# Editing a minibinder against Immunity protein 8

The target is Immunity protein 8 from Actinomycetes.

Target sequence: MRAAVRHFISPDVDLEDFRPNDPDDFSFLLQALVGPADGEGSESVQFNVCTLTSLTSTVSSERVLFGRSLVIVGTSKIGEILDVVRAAIERVEAGTWAEVGERLARLGYYEFEDPYVG

Starting binder sequence: SREEERKNHRDAFDRFADHISAVLDKVKEDGKPMTDEQEDYASYLLRLADNEIRLGRKKGLFSEETLKEMEEIVKKKRAVFEAYKAIKDAQ

Modelled complex:
């Protein structure tokens, strides 16, 4: 089974009109709605898209940061960012959807991993 | 296709809405104020649900009747969330 991105959405920004105040210093949460390329359904995979400047501030505050779910960018062109994220997701292929999900969880934060939900 | 795009966005909205309910139901079952983690999770799911409605309207994916239905779903869940938040803030 191969992963396909249905669409992207952000709780923080409008991906259709992305205009950060500082194109060299921003961060936002990005949800990819992902399902089987030849099937129905979708699940949410979350990323934190950030510039090096924004990441530096986070690391200074947190001291140590694990890098899962980080999409570190050197561009503010939203199309370029989304194309790279889509390509990374859509390369994922495995024998079952559960295995695809496990591999996607290595790239991003799977929205249903958290024990405080359900 | 347009039909496929509509289905994808509606399915995403429904999934976010279901997870909001799961968090709020968990809060009710626990009988304790929301944790910071529960509040943050429900809050961002509400923003995602709102943004699916906004995007669906902007892209012409849904009828006005469907958009109103989706807005009522979010409004009801937000009301429950805000009630739990008020209890938490009163602690």
């Amino acid at each position: 089974m191969r992963a396909a991105v249905r669409h992207f959405i952000s709780p923080d920004v409008d991906l259709e009109d992305f205009r950060p105040n500082d194109p060299d210093d921003f961060s936002f949460l990005l949800q990819a709605l992902v399902g089987p390329a030849d099937g129905e359904g979708s699940e949410s995979v979350q990323f934190n898209v950030c510039t090096l400047t924004s990441l530096t501030s986070t690391v200074s505050s947190e001291r140590v940061l694990f890098g899962r779910s980080l999409v570190i960018v050197g561009t503010s062109k939203i199309g370029e960012i989304l194309d790279v994220v889509r390509a990374a997701i859509e390369r994922v292929e495995a024998g079952t959807w559960a295995e695809v999900g496990e591999r996607l969880a290595r790239l991003g934060y799977y929205e249903f991993e958290d024990p405080y939900v359900g | 296709s347009r039909e496929e795009e509509r289905k994808n966005h509606r399915d995403a909205f429904d999934r976010f809405a279901d997870h909001i309910s799961a968090v709020l139901d968990k809060v009710k079952e626990d009988g304790k104020p929301m944790t910071d983690e529960q509040e943050d999770y429900a809050s961002y799911l509400l923003r995602l649900a709102d943004n699916e409605i906004r995007l669906g309207r902007k892209k012409g994916l849904f009828s006005e009747e469907t958009l109103k239905e989706m807005e009522e779903i979010v409004k009801k869940k937000r009301a429950v969330f805000e009630a739990y938040k008020a209890i938490k803030d009163a602690q």

All structures and effects described here are model-based predictions, and none has been tested experimentally.

## L48P

If we introduce L48P into the starting binder, we see much looser predicted binding. L48, in helix 2, rests against the target's I9, S10, P11 and Q31, whereas the proline candidate cannot be placed reliably on the target. Proline lacks both leucine's reach and a backbone amide hydrogen, so it probably disturbs the helix as well as the packing. L48 is kept.

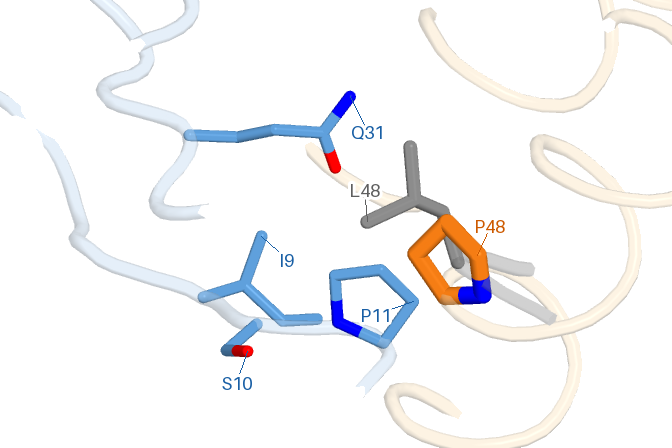
L48P beside target I9, S10, P11 and Q31, with the old side chain in gray, the new one in orange and the target's residues in blue. In every panel, a dashed line is a polar contact in that particular model; a bond that most other predictions lack is treated as absent in the text.

## Y41R

The prediction marks Y41R as probably a better binder. In helix 2, Y41 lies against target Y116 and hydrogen-bonds to the backbone of target E111. Arginine instead packs against E111 and forms a salt bridge with it, while the binder's Y44 gains a hydrogen bond to the same residue. A positive charge appears to suit this acidic part of the target, and the candidate becomes the best design so far.

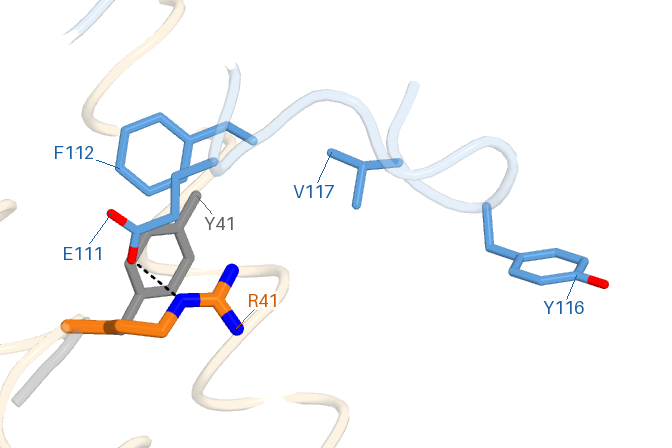
Y41R with target E111, F112, Y116 and V117.

## Y44M

With Y44M on the binder, predicted binding is up against the best design so far. Y44, in helix 2, touches target P11 and hydrogen-bonds to target E111. Methionine keeps P11 and exchanges the hydrogen bond for contact with target F112, which the binder's F16 and L48 now also reach. A flexible, nonpolar side chain may let a hydrophobic cluster close around F112, outweighing the loss of R41's salt bridge and of L48's contact with target I9. Y44M is carried forward with Y41R.

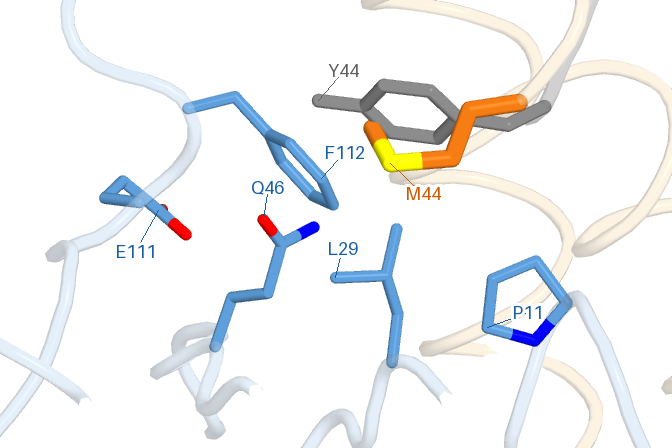
Y44M with target P11, L29, Q46, E111 and F112.

## E52S

Introducing E52S gives much looser computed binding. E52, in helix 2, hydrogen-bonds to target H7 and lies along target I9, both strand residues. Serine loses the bond and only grazes I9, presumably because it is too short, and the binder's F16 leaves target F112. New contacts elsewhere, including a salt bridge from binder K7 to target E40, do not compensate, and the edit is dropped.

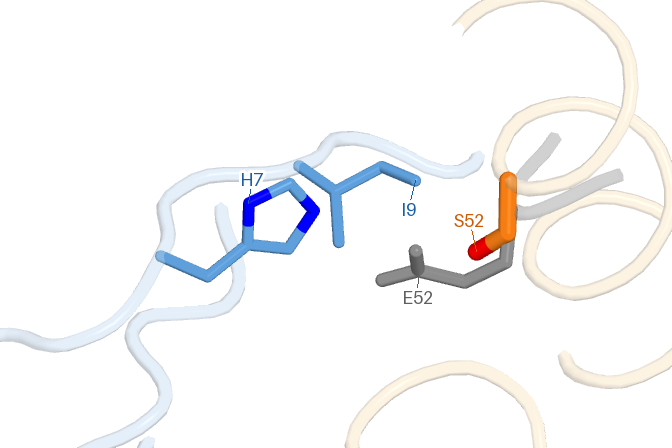
E52S with target H7 and I9.

## N8Q+N51A+E52T+R54K

N8Q+N51A+E52T+R54K is modelled as probably a far worse binder, and is set aside. Beforehand, N8 in helix 1 touches target R6, N51 in helix 2 meets target I9 and hydrogen-bonds to the backbone of target S10, and E52 bonds to target H7. The binder's R54 has no steady partner. No dependable bound arrangement emerges for the candidate. Lost hydrogen bonds are a plausible cause, but this result cannot single out an edit.

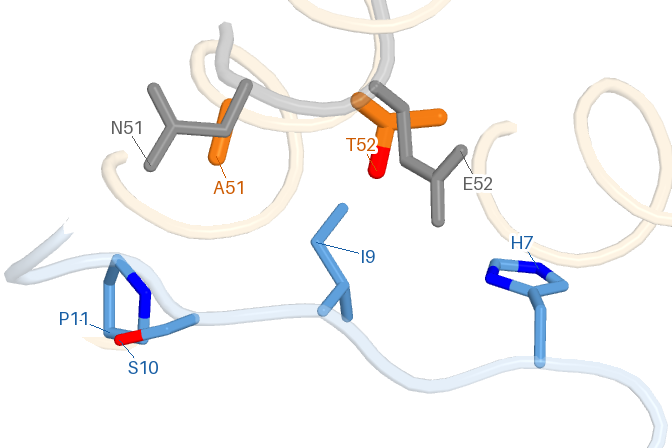
N51A and E52T with target H7, I9, S10 and P11.

## L48Y

L48Y takes predicted binding far below that of the best design so far. L48 now sits among target S10, P11, Q31 and F112. Tyrosine keeps all but F112, adds target I9 and hydrogen-bonds to target Q46. However, the binder's F16 and M44 also lose F112, and F16 shifts from target L33 to Q31. The larger ring seems to break up the hydrophobic cluster, at a cost that its new contacts do not repay. Leucine stays.

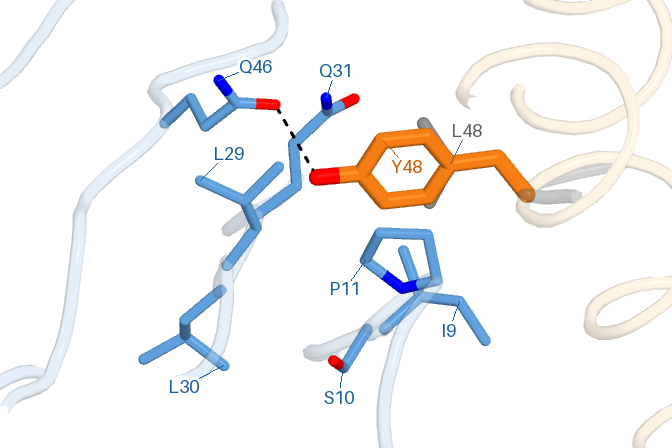
L48Y with target I9, S10, P11, Q31 and Q46.

## E52M

If we make E52M, the expected result is much looser binding. Methionine retains the contact with target I9 and reaches target L33, but the hydrogen bond to target H7 disappears and the binder's F16 loses I9. Together with the serine result, this suggests that length and packing cannot replace a polar group that reaches H7. The edit is not retained.

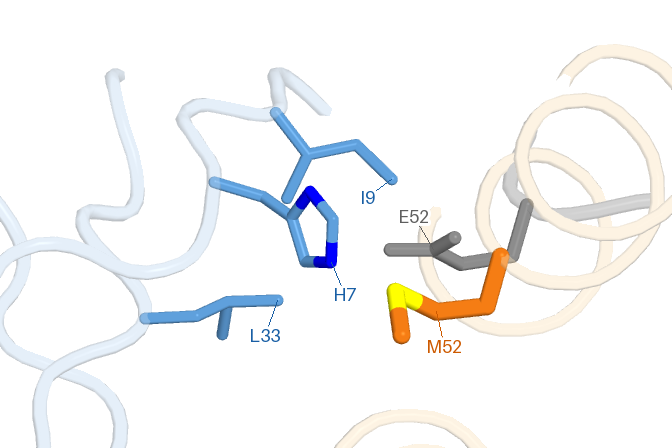
E52M with target H7, I9 and L33.

## E52T

E52T alone is predicted to make a far worse binder, and is discarded. Threonine makes no bond to target H7 and scarcely meets target I9, while binder A12 loses target L33 and binder L48 loses target F112. As with serine, the hydroxyl probably sits too close to the helix to do glutamate's job. This edit could suffice to explain the earlier combination containing it, which leaves the effects of its companions unknown.

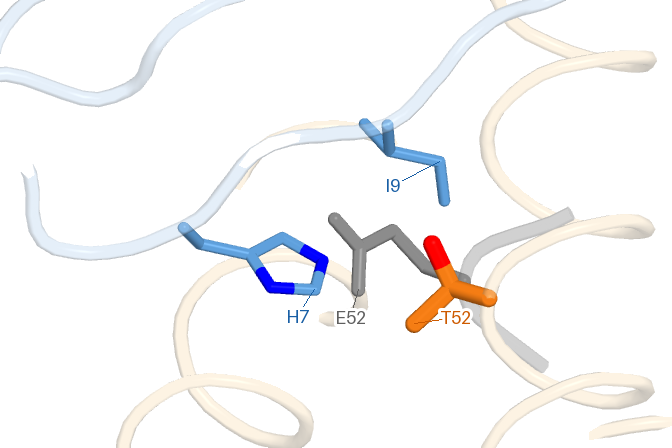
E52T with target H7 and I9.

## R47W

With R47W, computed binding is sharply down against the best design so far. From helix 2, R47 packs against target P11, hydrogen-bonds to its backbone and forms a salt bridge with target D12. The tryptophan candidate has no well-defined position on the target. A rigid, neutral ring cannot pair with the charge of D12, which probably contributes to the loss. R47 is kept.

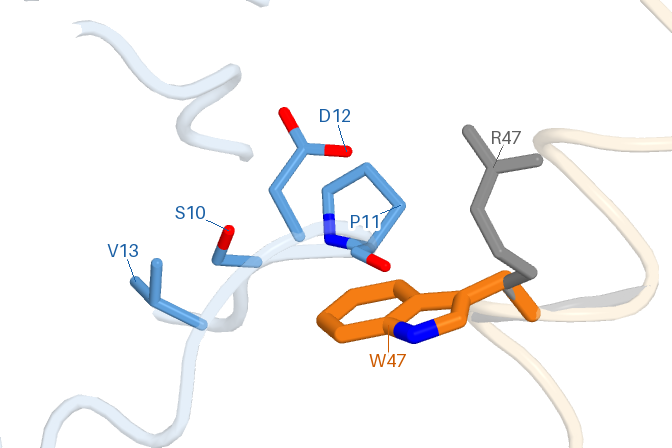
R47W, overlaid on the earlier design's pose, with target S10, P11, D12 and V13.

## R41V

On introducing R41V, we see much looser modelled binding. In the best design so far, R41 lies against target F112 and hydrogen-bonds to its backbone. With valine, the placement of the binder becomes uncertain. Valine is short, offers no side-chain hydrogen bond and is less favorable in a helix, any of which could matter. Arginine remains.

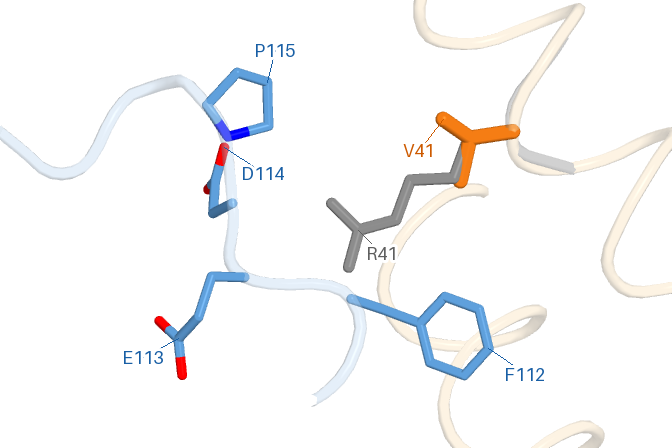
R41V, overlaid on the earlier design's pose, with target F112, E113, D114 and P115.

## R41Y+M44Y+N51Q+K75A

The prediction marks R41Y+M44Y+N51Q+K75A as probably a worse binder. The restored Y41 only brushes target E111, D114 and Y116. Y44 hydrogen-bonds to target Q31 and Q46, and Q51 to the backbone of target S10 and V13, while position 75 in helix 3 has no steady contact either way. Meanwhile, binder positions 41, 44, 45 and 48 all lose target F112. That lost packing may outweigh the added hydrogen bonds, although the edits cannot be judged separately. None is carried forward.

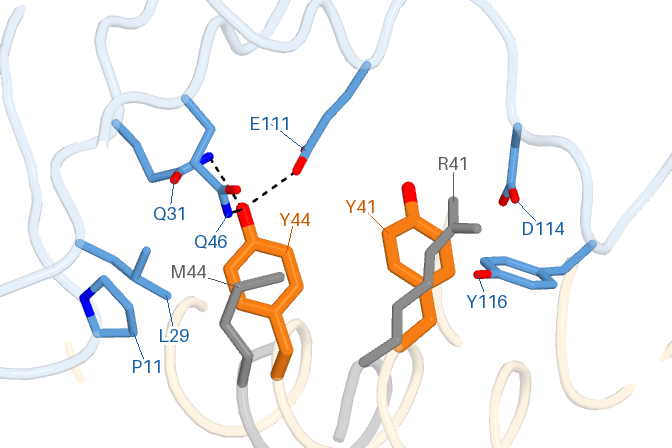
M44Y and R41Y with target P11, Q31, Q46, E111, D114 and Y116.

## E52A

E52A leaves predicted binding far below that of the best design so far. Alanine removes the carboxylate that bonds to target H7 and most of the chain that lies along target I9, and no reliable complex is obtained. Small, hydroxyl-bearing and long nonpolar replacements have now all fared badly, which points to the H7 bond as their shared loss. E52 stays.

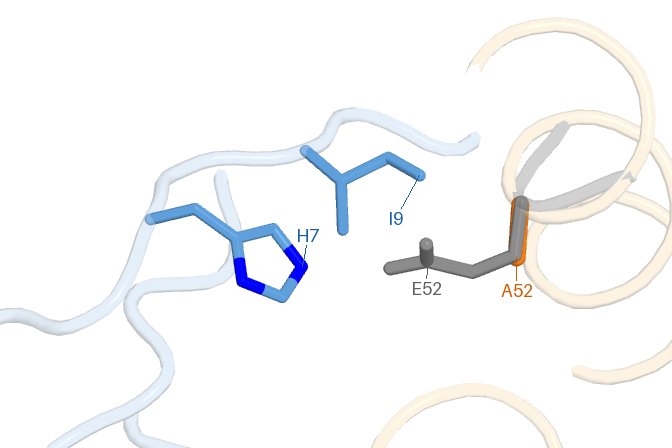
E52A, overlaid on the earlier design's pose, with target H7 and I9.

## H9L+A12S+M44S+R54V

If we introduce H9L+A12S+M44S+R54V, binding is predicted to be much looser. In helix 1, H9 touches target H7 and A12 touches target L33. In helix 2, M44 covers target P11 and F112, while R54 makes no lasting contact. The candidate cannot be positioned with confidence and is dropped. Serines probably suit these nonpolar surfaces poorly, but the other edits may share responsibility.

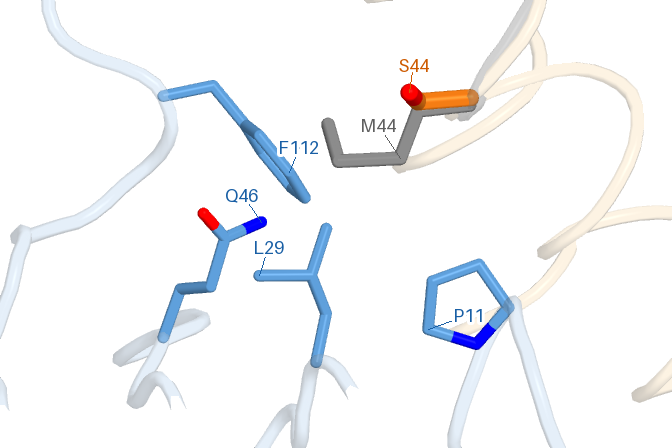
M44S, overlaid on the earlier design's pose, with target P11, L29, Q46 and F112.

## F16W+M44W+L48H+E52L

F16W+M44W+L48H+E52L is computed to be probably a far worse binder. F16 in helix 1 ordinarily meets target I9 and L33, and joins the binder's M44 and L48 around target F112. The edits put bulkier or more polar rings into this cluster and remove the group that bonds to target H7. Crowding and the lost bond are both plausible causes, but there is no trustworthy bound structure to distinguish them. The candidate is set aside.

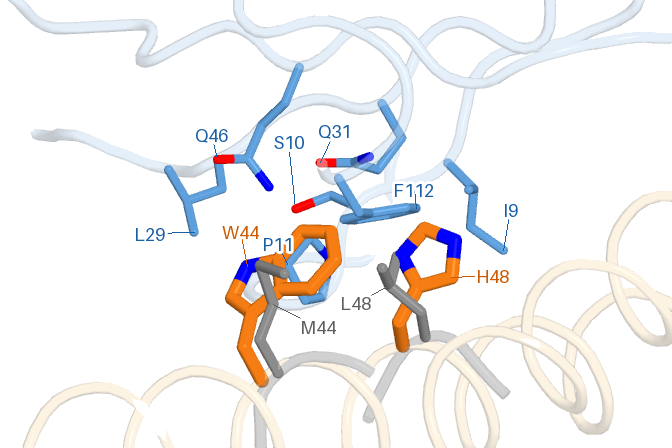
L48H and M44W, overlaid on the earlier design's pose, with target I9, P11, L29, Q31 and F112.

## R15V+F16D+L48K+K59R

With R15V+F16D+L48K+K59R, expected binding is far down against the best design so far. R15, in helix 1, ordinarily forms a salt bridge with target E111, F16 and L48 flank target F112, and K59 in helix 2 just reaches target E16. The candidate finds no clear binding position. Placing charges in the hydrophobic cluster is a likely penalty, although no edit is isolated here. All are discarded.

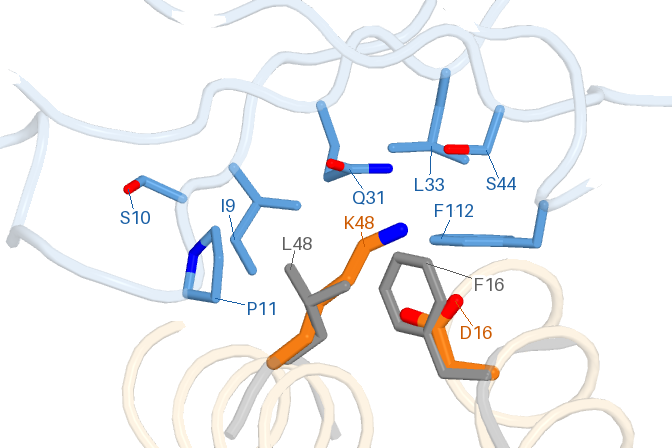
L48K and F16D, overlaid on the earlier design's pose, with target I9, P11, Q31, L33 and F112.

## R15L+L45R+N51A+L55Q

If we introduce R15L+L45R+N51A+L55Q, we see tighter predicted binding, and the edits are kept. In helix 1, L15 still touches target E43 but gives up arginine's salt bridge to target E111 and its hydrogen bond to the backbone of target S42. In helix 2, R45 takes over the E111 salt bridge, where L45 lay against target F112. A51 keeps target I9 without asparagine's bond to the backbone of target S10, and Q55 exchanges leucine's contact with target E16 for packing against I9 and a hydrogen bond to target D14.

Elsewhere, binder K7 pairs with target E40, binder N8 bonds to the backbone of target R6, and binder K59 settles against target E16. The binder's F16, H19 and R41 lose F112, so that contact appears dispensable in this arrangement. The new polar interactions may compensate, but the gain belongs to the edits as a set.

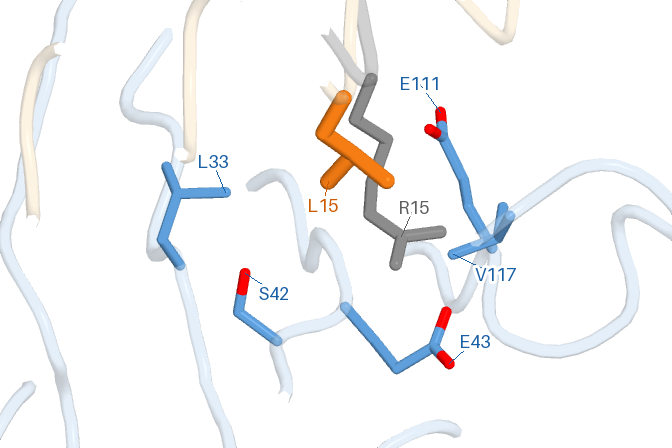
R15L with target L33, S42, E43, E111 and V117.

## R15L+Y41R+Y44M+L45R+N51A+L55Q in the final design

The best design overall carries these edits and is predicted to bind far better than the start, with a confidently modelled interface.

Final binder sequence: SREEERKNHRDAFDLFADHISAVLDKVKEDGKPMTDEQEDRASMRLRLADAEIRQGRKKGLFSEETLKEMEEIVKKKRAVFEAYKAIKDAQ

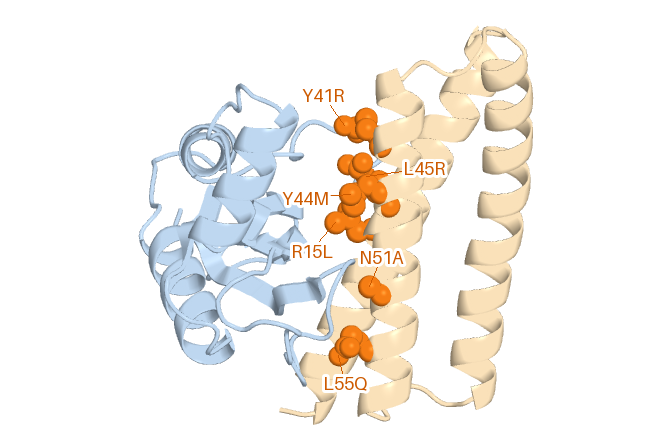
The whole final complex, with the target in pale blue, the binder in pale orange and the side chains that differ from the start as orange spheres.

The predictions favor a nonpolar center on the binder: A12 and F16 against target L33, F16 and A51 against target I9, and M44 and L48 around target P11. Flexible methionine is preferred to tyrosine at position 44, and leucine to tyrosine or proline at position 48.

Around that center, they favor long polar side chains. The clearest cases are the binder's E52, which bonds to target H7, and R47, which pairs with target D12. Arginine is also preferred to tyrosine or valine at position 41, although the final contacts show no direct role for it. The binder's K7, R45, K58 and K59 pair with target E40, E111, D14 and E16, respectively, and its Q55 bonds to D14, but none of these is tested alone.

The predictions disfavor replacing E52 or R47, shortening R41 to valine, and putting proline or a bulky ring at position 48. On the weaker evidence of combined edits, they also disfavor charged, small polar or oversized side chains in the nonpolar center.